# Mutating a nanobody against a bacterial HEAT repeat protein

The target was a bacterial HEAT repeat domain-containing protein: MKEGIGMLFKKKTLDEKMEKYVKHHDWYAIQEEITGSKEGKIAAAKALGASDDQSSVDLLLRFVDDADDDVVFAACESLRKVGSEHDTADLLARMQKIPEDRQAIRDEIGKTVQELHHRP

The starting nanobody, numbered sequentially along its chain, was: EVQLVESGGGVVQPGGSLRLSCAASGFRLRGYDMYWYRQAAGIERELIAAITRSGNLFYVDSVKGRFTISRDNSENTMYLQMNSLRAEDTGLYYCARIVPLSHPPQYRFFLFSWGQGTLVTVSS

Backbone model:
Amino acid sequence: MKEGIGMLFKKKTLDEKMEKYVKHHDWYAIQEEITGSKEGKIAAAKALGASDDQSSVDLLLRFVDDADDDVVFAACESLRKVGSEHDTADLLARMQKIPEDRQAIRDEIGKTVQELHHRP
Amino acid sequence: EVQLVESGGGVVQPGGSLRLSCAASGFRLRGYDMYWYRQAAGIERELIAAITRSGNLFYVDSVKGRFTISRDNSENTMYLQMNSLRAEDTGLYYCARIVPLSHPPQYRFFLFSWGQGTLVTVSS
């Protein structure tokens, strides 16, 4: 697989590519990766935690709706880094739509809301 | 009826300069983040530069210092000034409006509007 690097396949390679895409605001490349796989979504969620622009936060909030718990955990971790108290109402609204049998996800969202409220 | 029309491409010698234009209709440029991408034969479309709605500028490393993105809100036109052109800059150049969707259908996170592109050839 040669994603412009011409090198071998590692998980670190996907994370490194995604970091470059996020740094460069390459939303086209990011969208291509996240529509292709769960691994692409997780890599994007992690990389977006190093960006402070609103598009990155908006994408992370969208990942909170994901059906895969690992994607949601990665998104919440990044939101605790780059989100703000202005995002807490959105997070609470999304939490209300999470089925009760996904309690770990509801707890993760709640933890994230609490952390964003206590930001200085 | 959003439209983006690129122009200003052409054939230029290495070291030369070109100025690309992206004329927008159906929306006002100042309200959106705007982007320049390029695509060489056999290669995926790659980001070159961006200008945010607040006016912040962004460049990929390969063009930083050589290319300058700007916009003229009164003419509803975005520009890419390309200096010190190299053979590797040859390709089809597109401008784009990219809008994040707050409530997208499943896994469509962005709405992309592209122009048809303008060809830049850097030939020795």

All structures here were computed rather than measured, so read every effect on binding as a prediction.

## The CDR3 loop and position 35 of CDR1

The first candidate changed proline 104 to tryptophan in the binder's CDR3, and was predicted to bind about as tightly as the starting design. Neither could be placed reliably on the target, so no contacts explained the result. The starting design remained the baseline, the design on which each new mutation was made.

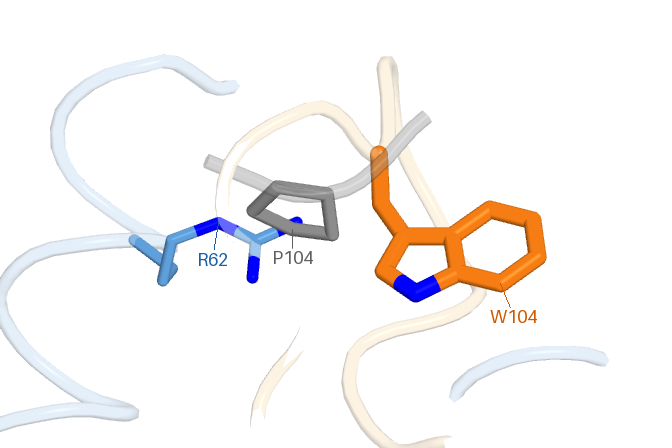
Proline 104 to tryptophan, with the old side chain in gray, the new one in orange and the target's Arg62 in blue. In every panel, a dashed line is a polar contact in that particular model; the discussion ignores those that don't recur across predictions.

Once tyrosine 35 in CDR1 was changed to tryptophan, modelled binding became neither tighter nor weaker. This candidate did take up a definite position, with Trp35 lying against the target's Trp27 and hydrogen bonding to the backbone of its His25. Plausible contacts alone did not amount to an improvement, and Tyr35 stayed.

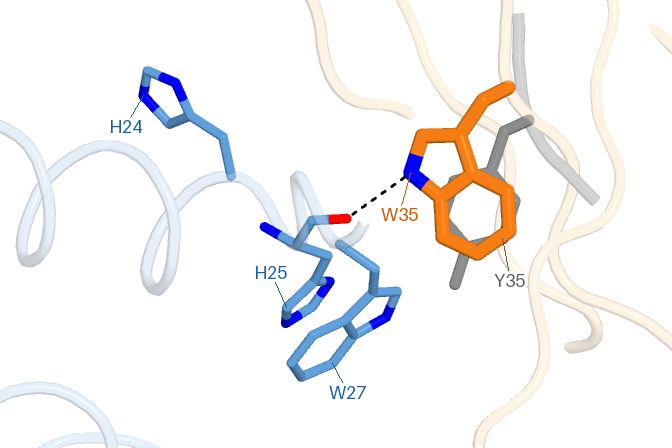
Tyrosine 35 to tryptophan, with the target's His24, His25 and Trp27.

Back in CDR3, changing phenylalanine 109 to histidine pushed predicted binding downward. Histidine offers a smaller, more polar ring, but with both placements uncertain, the loss could not be traced to a contact.

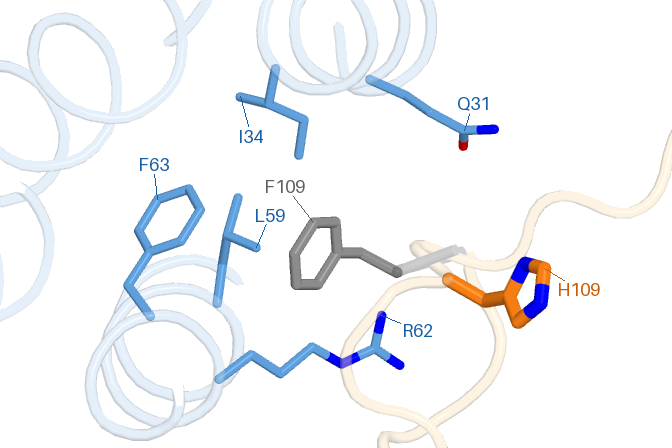
Phenylalanine 109 to histidine, with the target's Gln31, Ile34, Leu59, Arg62 and Phe63.

The candidate that changed the neighboring phenylalanine 110 to threonine was expected to perform worse than the baseline. It also lacked a dependable placement, so the loss of a large hydrophobic side chain was only a possible cause.

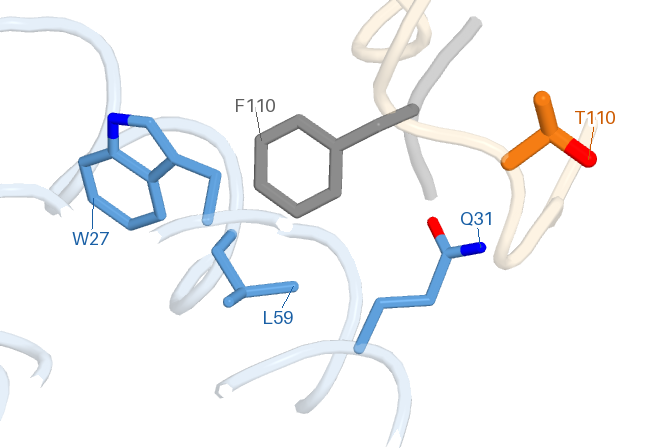
Phenylalanine 110 to threonine, with the target's Trp27, Gln31 and Leu59.

The phenylalanine 109 to alanine variant was predicted to bind less tightly than the baseline. Its contacts were again unclear, but alongside the histidine result it suggested that this position needed hydrophobic bulk.

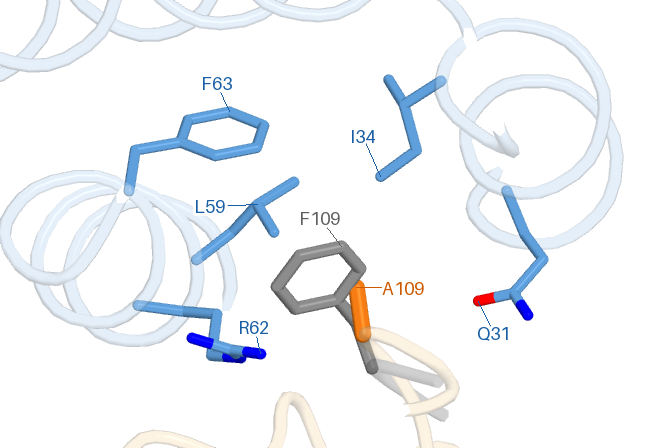
Phenylalanine 109 to alanine, with the target's Gln31, Ile34, Leu59, Arg62 and Phe63.

Once isoleucine 98, at the start of CDR3, was changed to tyrosine, the nanobody became a weaker binder in the model. The larger ring may have been hard to accommodate, though there was no trustworthy complex in which to check.

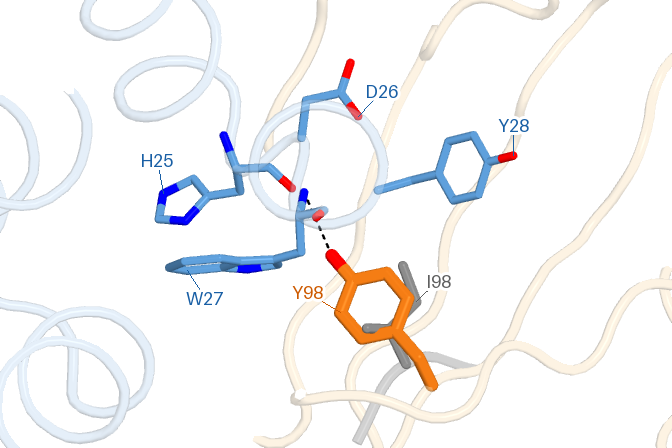
Isoleucine 98 to tyrosine, with the target's His25, Asp26, Trp27 and Tyr28.

Changing phenylalanine 109 to tyrosine pushed predicted binding upward. The binder now had a well-defined position, with Tyr109 resting against Ile34, Leu59, Arg62 and Phe63 on the target's helices. This largely hydrophobic patch plausibly suited a six-membered aromatic ring better than histidine or alanine, although the contacts did not show why the added hydroxyl helped. This candidate became the baseline.

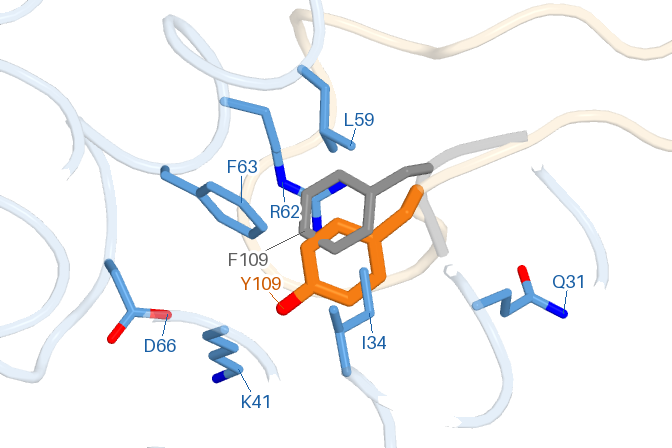
Phenylalanine 109 to tyrosine, with target residues including Ile34, Leu59, Arg62 and Phe63.

## Around the target's Trp27

With isoleucine 98 changed to histidine, the binder was expected to perform worse than the new baseline. Ile98 had leaned on the target's Trp27, whereas the histidine candidate could not be placed with confidence. Since tyrosine had also fared poorly, a branched, nonpolar side chain seemed the better fit.

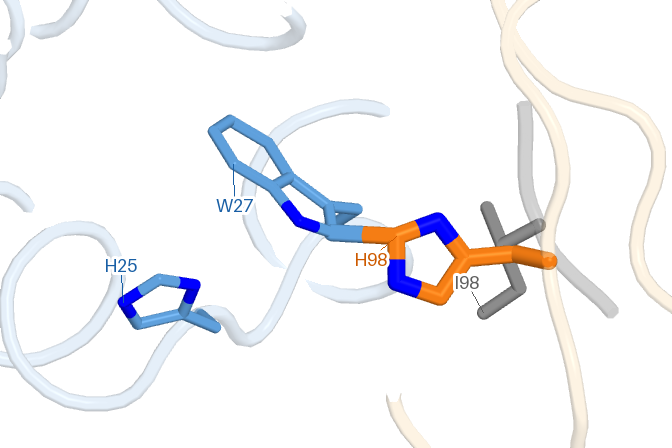
Isoleucine 98 to histidine, with the target's His25 and Trp27.

The phenylalanine 110 to methionine variant was computed to bind less tightly than the baseline. Phe110 had nestled among the target's Trp27, Ile30, Gln31 and Leu59, and with methionine the complex became uncertain. Methionine is hydrophobic but flexible, so the flat, rigid shape of the ring probably mattered too.

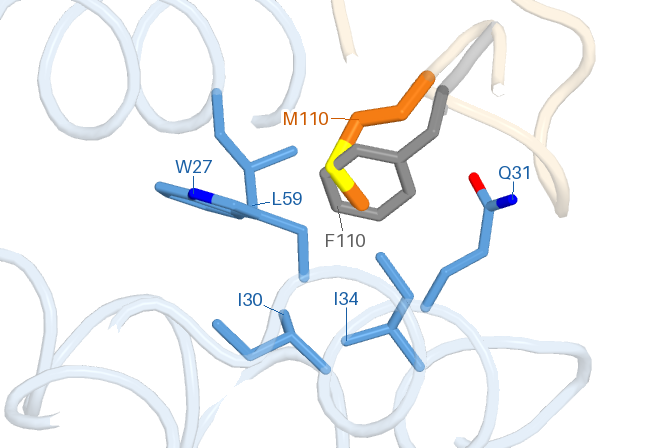
Phenylalanine 110 to methionine, with the target's Trp27, Ile30, Gln31, Ile34 and Leu59.

Once tyrosine 35 was changed to lysine, predicted binding weakened. Tyr35 had touched the target's His25 and Trp27 and hydrogen bonded to the latter, while the lysine candidate found no clear position. Because tryptophan had been tolerated earlier, this site appeared to prefer an aromatic ring to a charged chain.

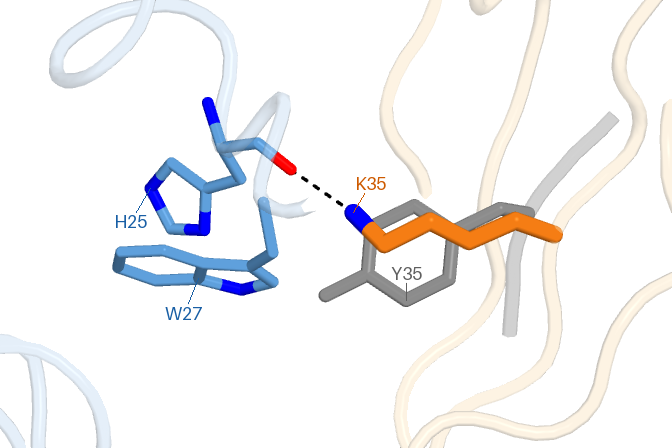
Tyrosine 35 to lysine, with the target's His25 and Trp27.

## The middle of CDR3

Changing proline 105 to tyrosine left modelled binding about where it was. Pro105 had only grazed the target's Arg62, and Tyr105 made no consistent contact. The ring apparently had nothing to rest on, and the mutation was not kept.

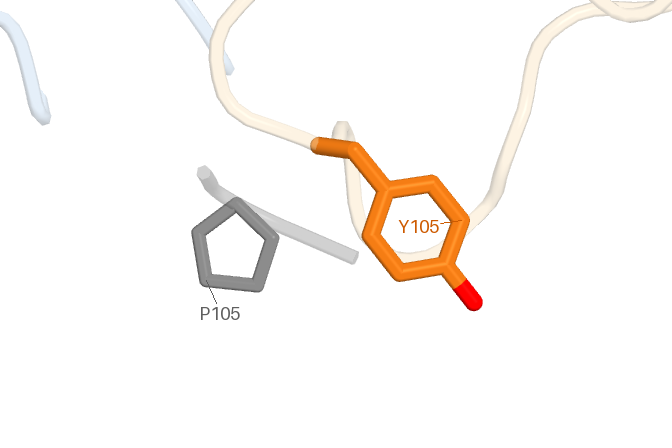
Proline 105 to tyrosine, with the old binder overlaid on the new pose and no target residue near enough to draw.

The tyrosine 107 to aspartate candidate was predicted to perform far better than the baseline. Tyr107 had merely brushed the target's Arg62, whereas Asp107 formed a salt bridge with its Lys41. Elsewhere, the backbone of the binder's Tyr109 gained a hydrogen bond to the target's Gln31, while the binder's Tyr35 and Pro100 lost their packing against the target's His25 and Ser55, respectively. The charge pairing, perhaps helped by a resettled loop, seemed to outweigh those losses. Asp107 joined Tyr109 in the baseline.

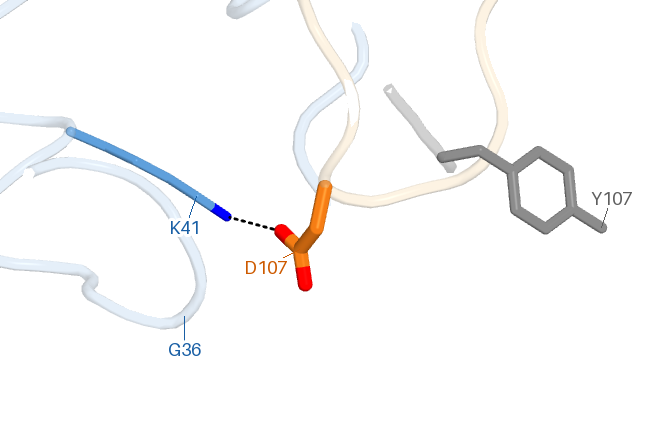
Tyrosine 107 to aspartate, with the old binder overlaid on the new pose beside the target's Gly36 and Lys41.

The proline 104 to leucine variant was expected to bind about as tightly as this baseline. Pro104 had rested on the target's Arg62; Leu104 found no lasting partner, but the binder's Tyr35 regained its contact with the target's His25. As with tryptophan earlier, the side chain at 104 seemed to matter little, and proline stayed.

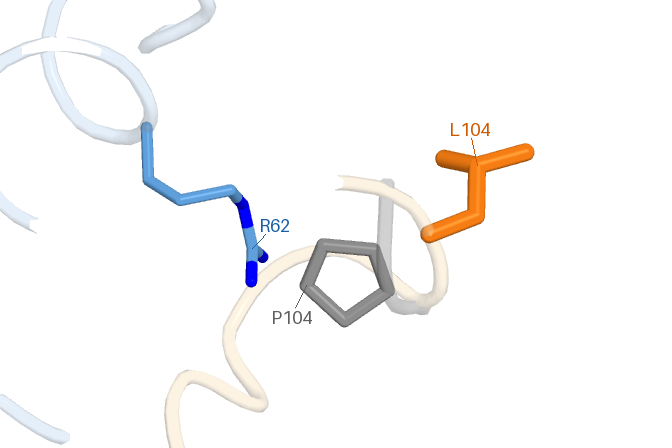
Proline 104 to leucine, with the target's Arg62.

Once serine 102 was changed to glycine, the nanobody became a weaker predicted binder. The backbone of Ser102 had hydrogen bonded to the target's Arg94, whereas Gly102 only skimmed its Arg62. Glycine retains the backbone atoms needed for such a bond, so its extra flexibility may have let the loop drift.

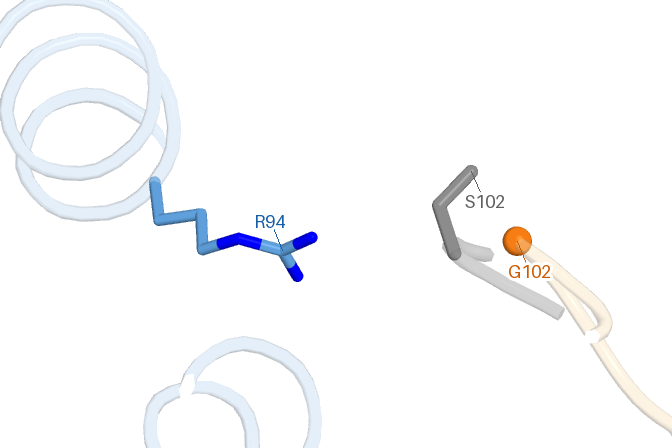
Serine 102 to glycine, with the target's Arg94.

## Beside the target's Gln31

Changing arginine 108 to tyrosine in CDR3 pushed computed binding downward. Arg108 had made only glancing contact with the target's Gln31 and Arg62, and Tyr108 kept just the former. The binder's Phe110 also lost a backbone hydrogen bond to that glutamine, suggesting that a residue with little contact of its own could still position others nearby.

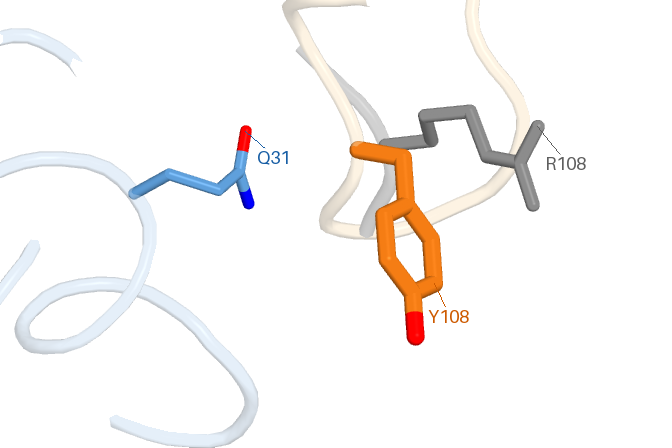
Arginine 108 to tyrosine, with the target's Gln31.

The phenylalanine 110 to asparagine form was predicted to perform far worse than the baseline. Phe110 had sat against the target's Trp27, Gln31 and Leu59, in addition to making its backbone hydrogen bond. With small, polar asparagine, no reliable complex remained. Taken with threonine and methionine, this pointed to the ring as an anchor.

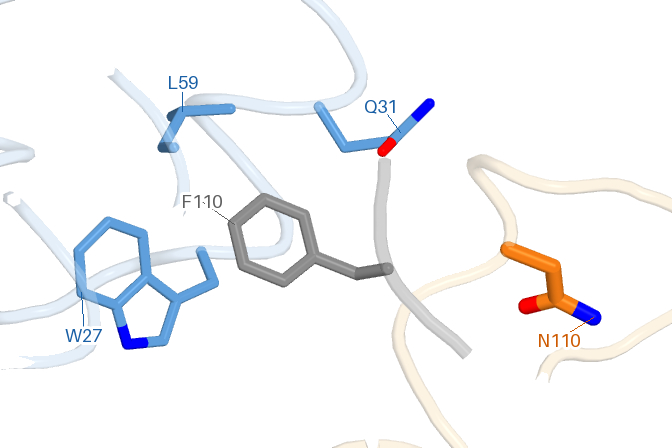
Phenylalanine 110 to asparagine, with the variant overlaid on the earlier pose beside the target's Trp27, Gln31 and Leu59.

## Along the target helix bearing Arg62

The proline 100 to leucine variant, another CDR3 mutation, was predicted to bind more tightly than the baseline. Pro100 had scarcely reached the target's Ser55 and Asp58, while Leu100 lay against its Asp58, Leu59 and Arg62. The longer side chain probably covered more nonpolar surface, including the carbon portions of the charged residues.

Meanwhile, the binder's Asp107 gained packing against the target's Lys41 but came close to its like-charged Asp66. The binder's Ser102 lost its bond to the target's Arg94, so that bond was apparently dispensable. Leu100 was carried into the baseline.

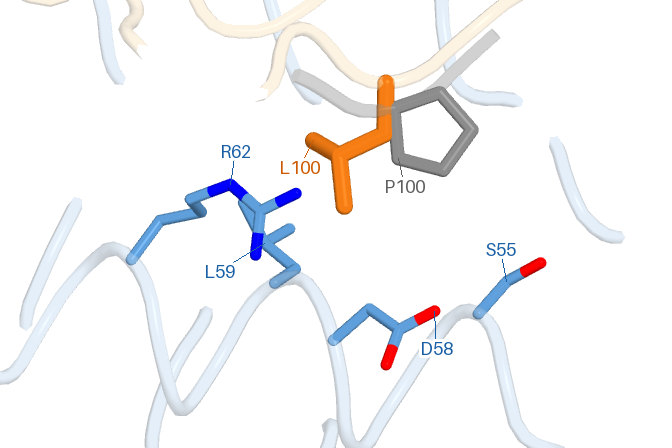
Proline 100 to leucine, with the target's Ser55, Asp58, Leu59 and Arg62.

Once the adjacent leucine 101 was changed to asparagine, modelled binding became weaker. Both residues hydrogen bonded through their backbone to the target's Arg62, so the contacts did not explain the difference. Leu101 stayed.

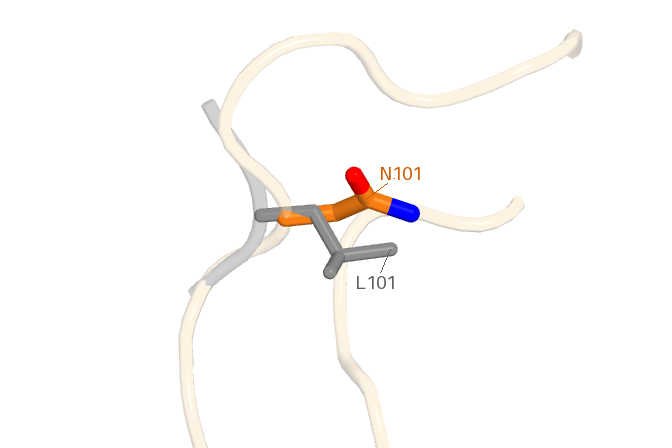
Leucine 101 to asparagine, with no target residue near enough to draw.

## The whole interface

The best design combined phenylalanine 109 to tyrosine, tyrosine 107 to aspartate and proline 100 to leucine. It had a confidently modelled interface and was predicted to bind far better than the starting design.

Its sequence was: EVQLVESGGGVVQPGGSLRLSCAASGFRLRGYDMYWYRQAAGIERELIAAITRSGNLFYVDSVKGRFTISRDNSENTMYLQMNSLRAEDTGLYYCARIVLLSHPPQDRYFLFSWGQGTLVTVSS

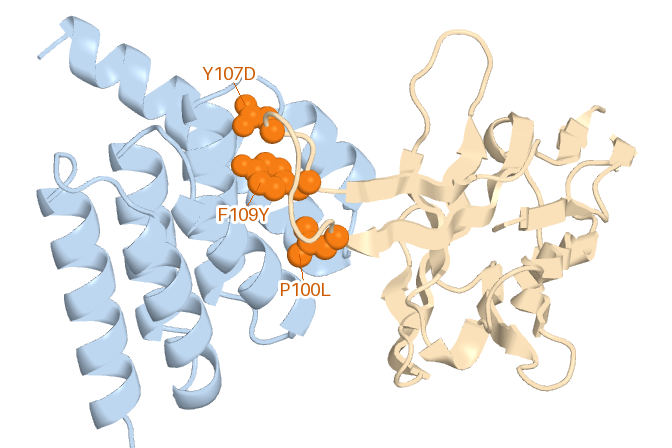
The final complex, with the target in pale blue, the binder in pale orange and the side chains that differ from the start as orange spheres.

The predictions favored a CDR3 that laid hydrophobic side chains across the target's helices: tyrosine at 109 against Ile34, Leu59, Arg62 and Phe63, phenylalanine at 110 against Trp27, Gln31 and Leu59, and leucine at 100 against Asp58, Leu59 and Arg62. They also favored aspartate at 107 opposite the target's Lys41, and a loop shape that let the backbones of binder residues 107, 109 and 110 hydrogen bond to the target's Gln31.

Beside the target's Trp27, they preferred isoleucine at binder position 98 and an aromatic residue at 35. The binder's Tyr37, Leu47, Phe58, Phe112 and Trp114 also met the target's stretch from His24 to Tyr28, but were never varied.

Larger side chains at binder positions 104 and 105 brought no predicted gain. The changes to avoid were smaller residues at 109, loss of the ring at 110, tyrosine or histidine at 98 and lysine at 35, along with asparagine at 101, glycine at 102 and tyrosine at 108, where even side chains with little target contact were not freely replaceable.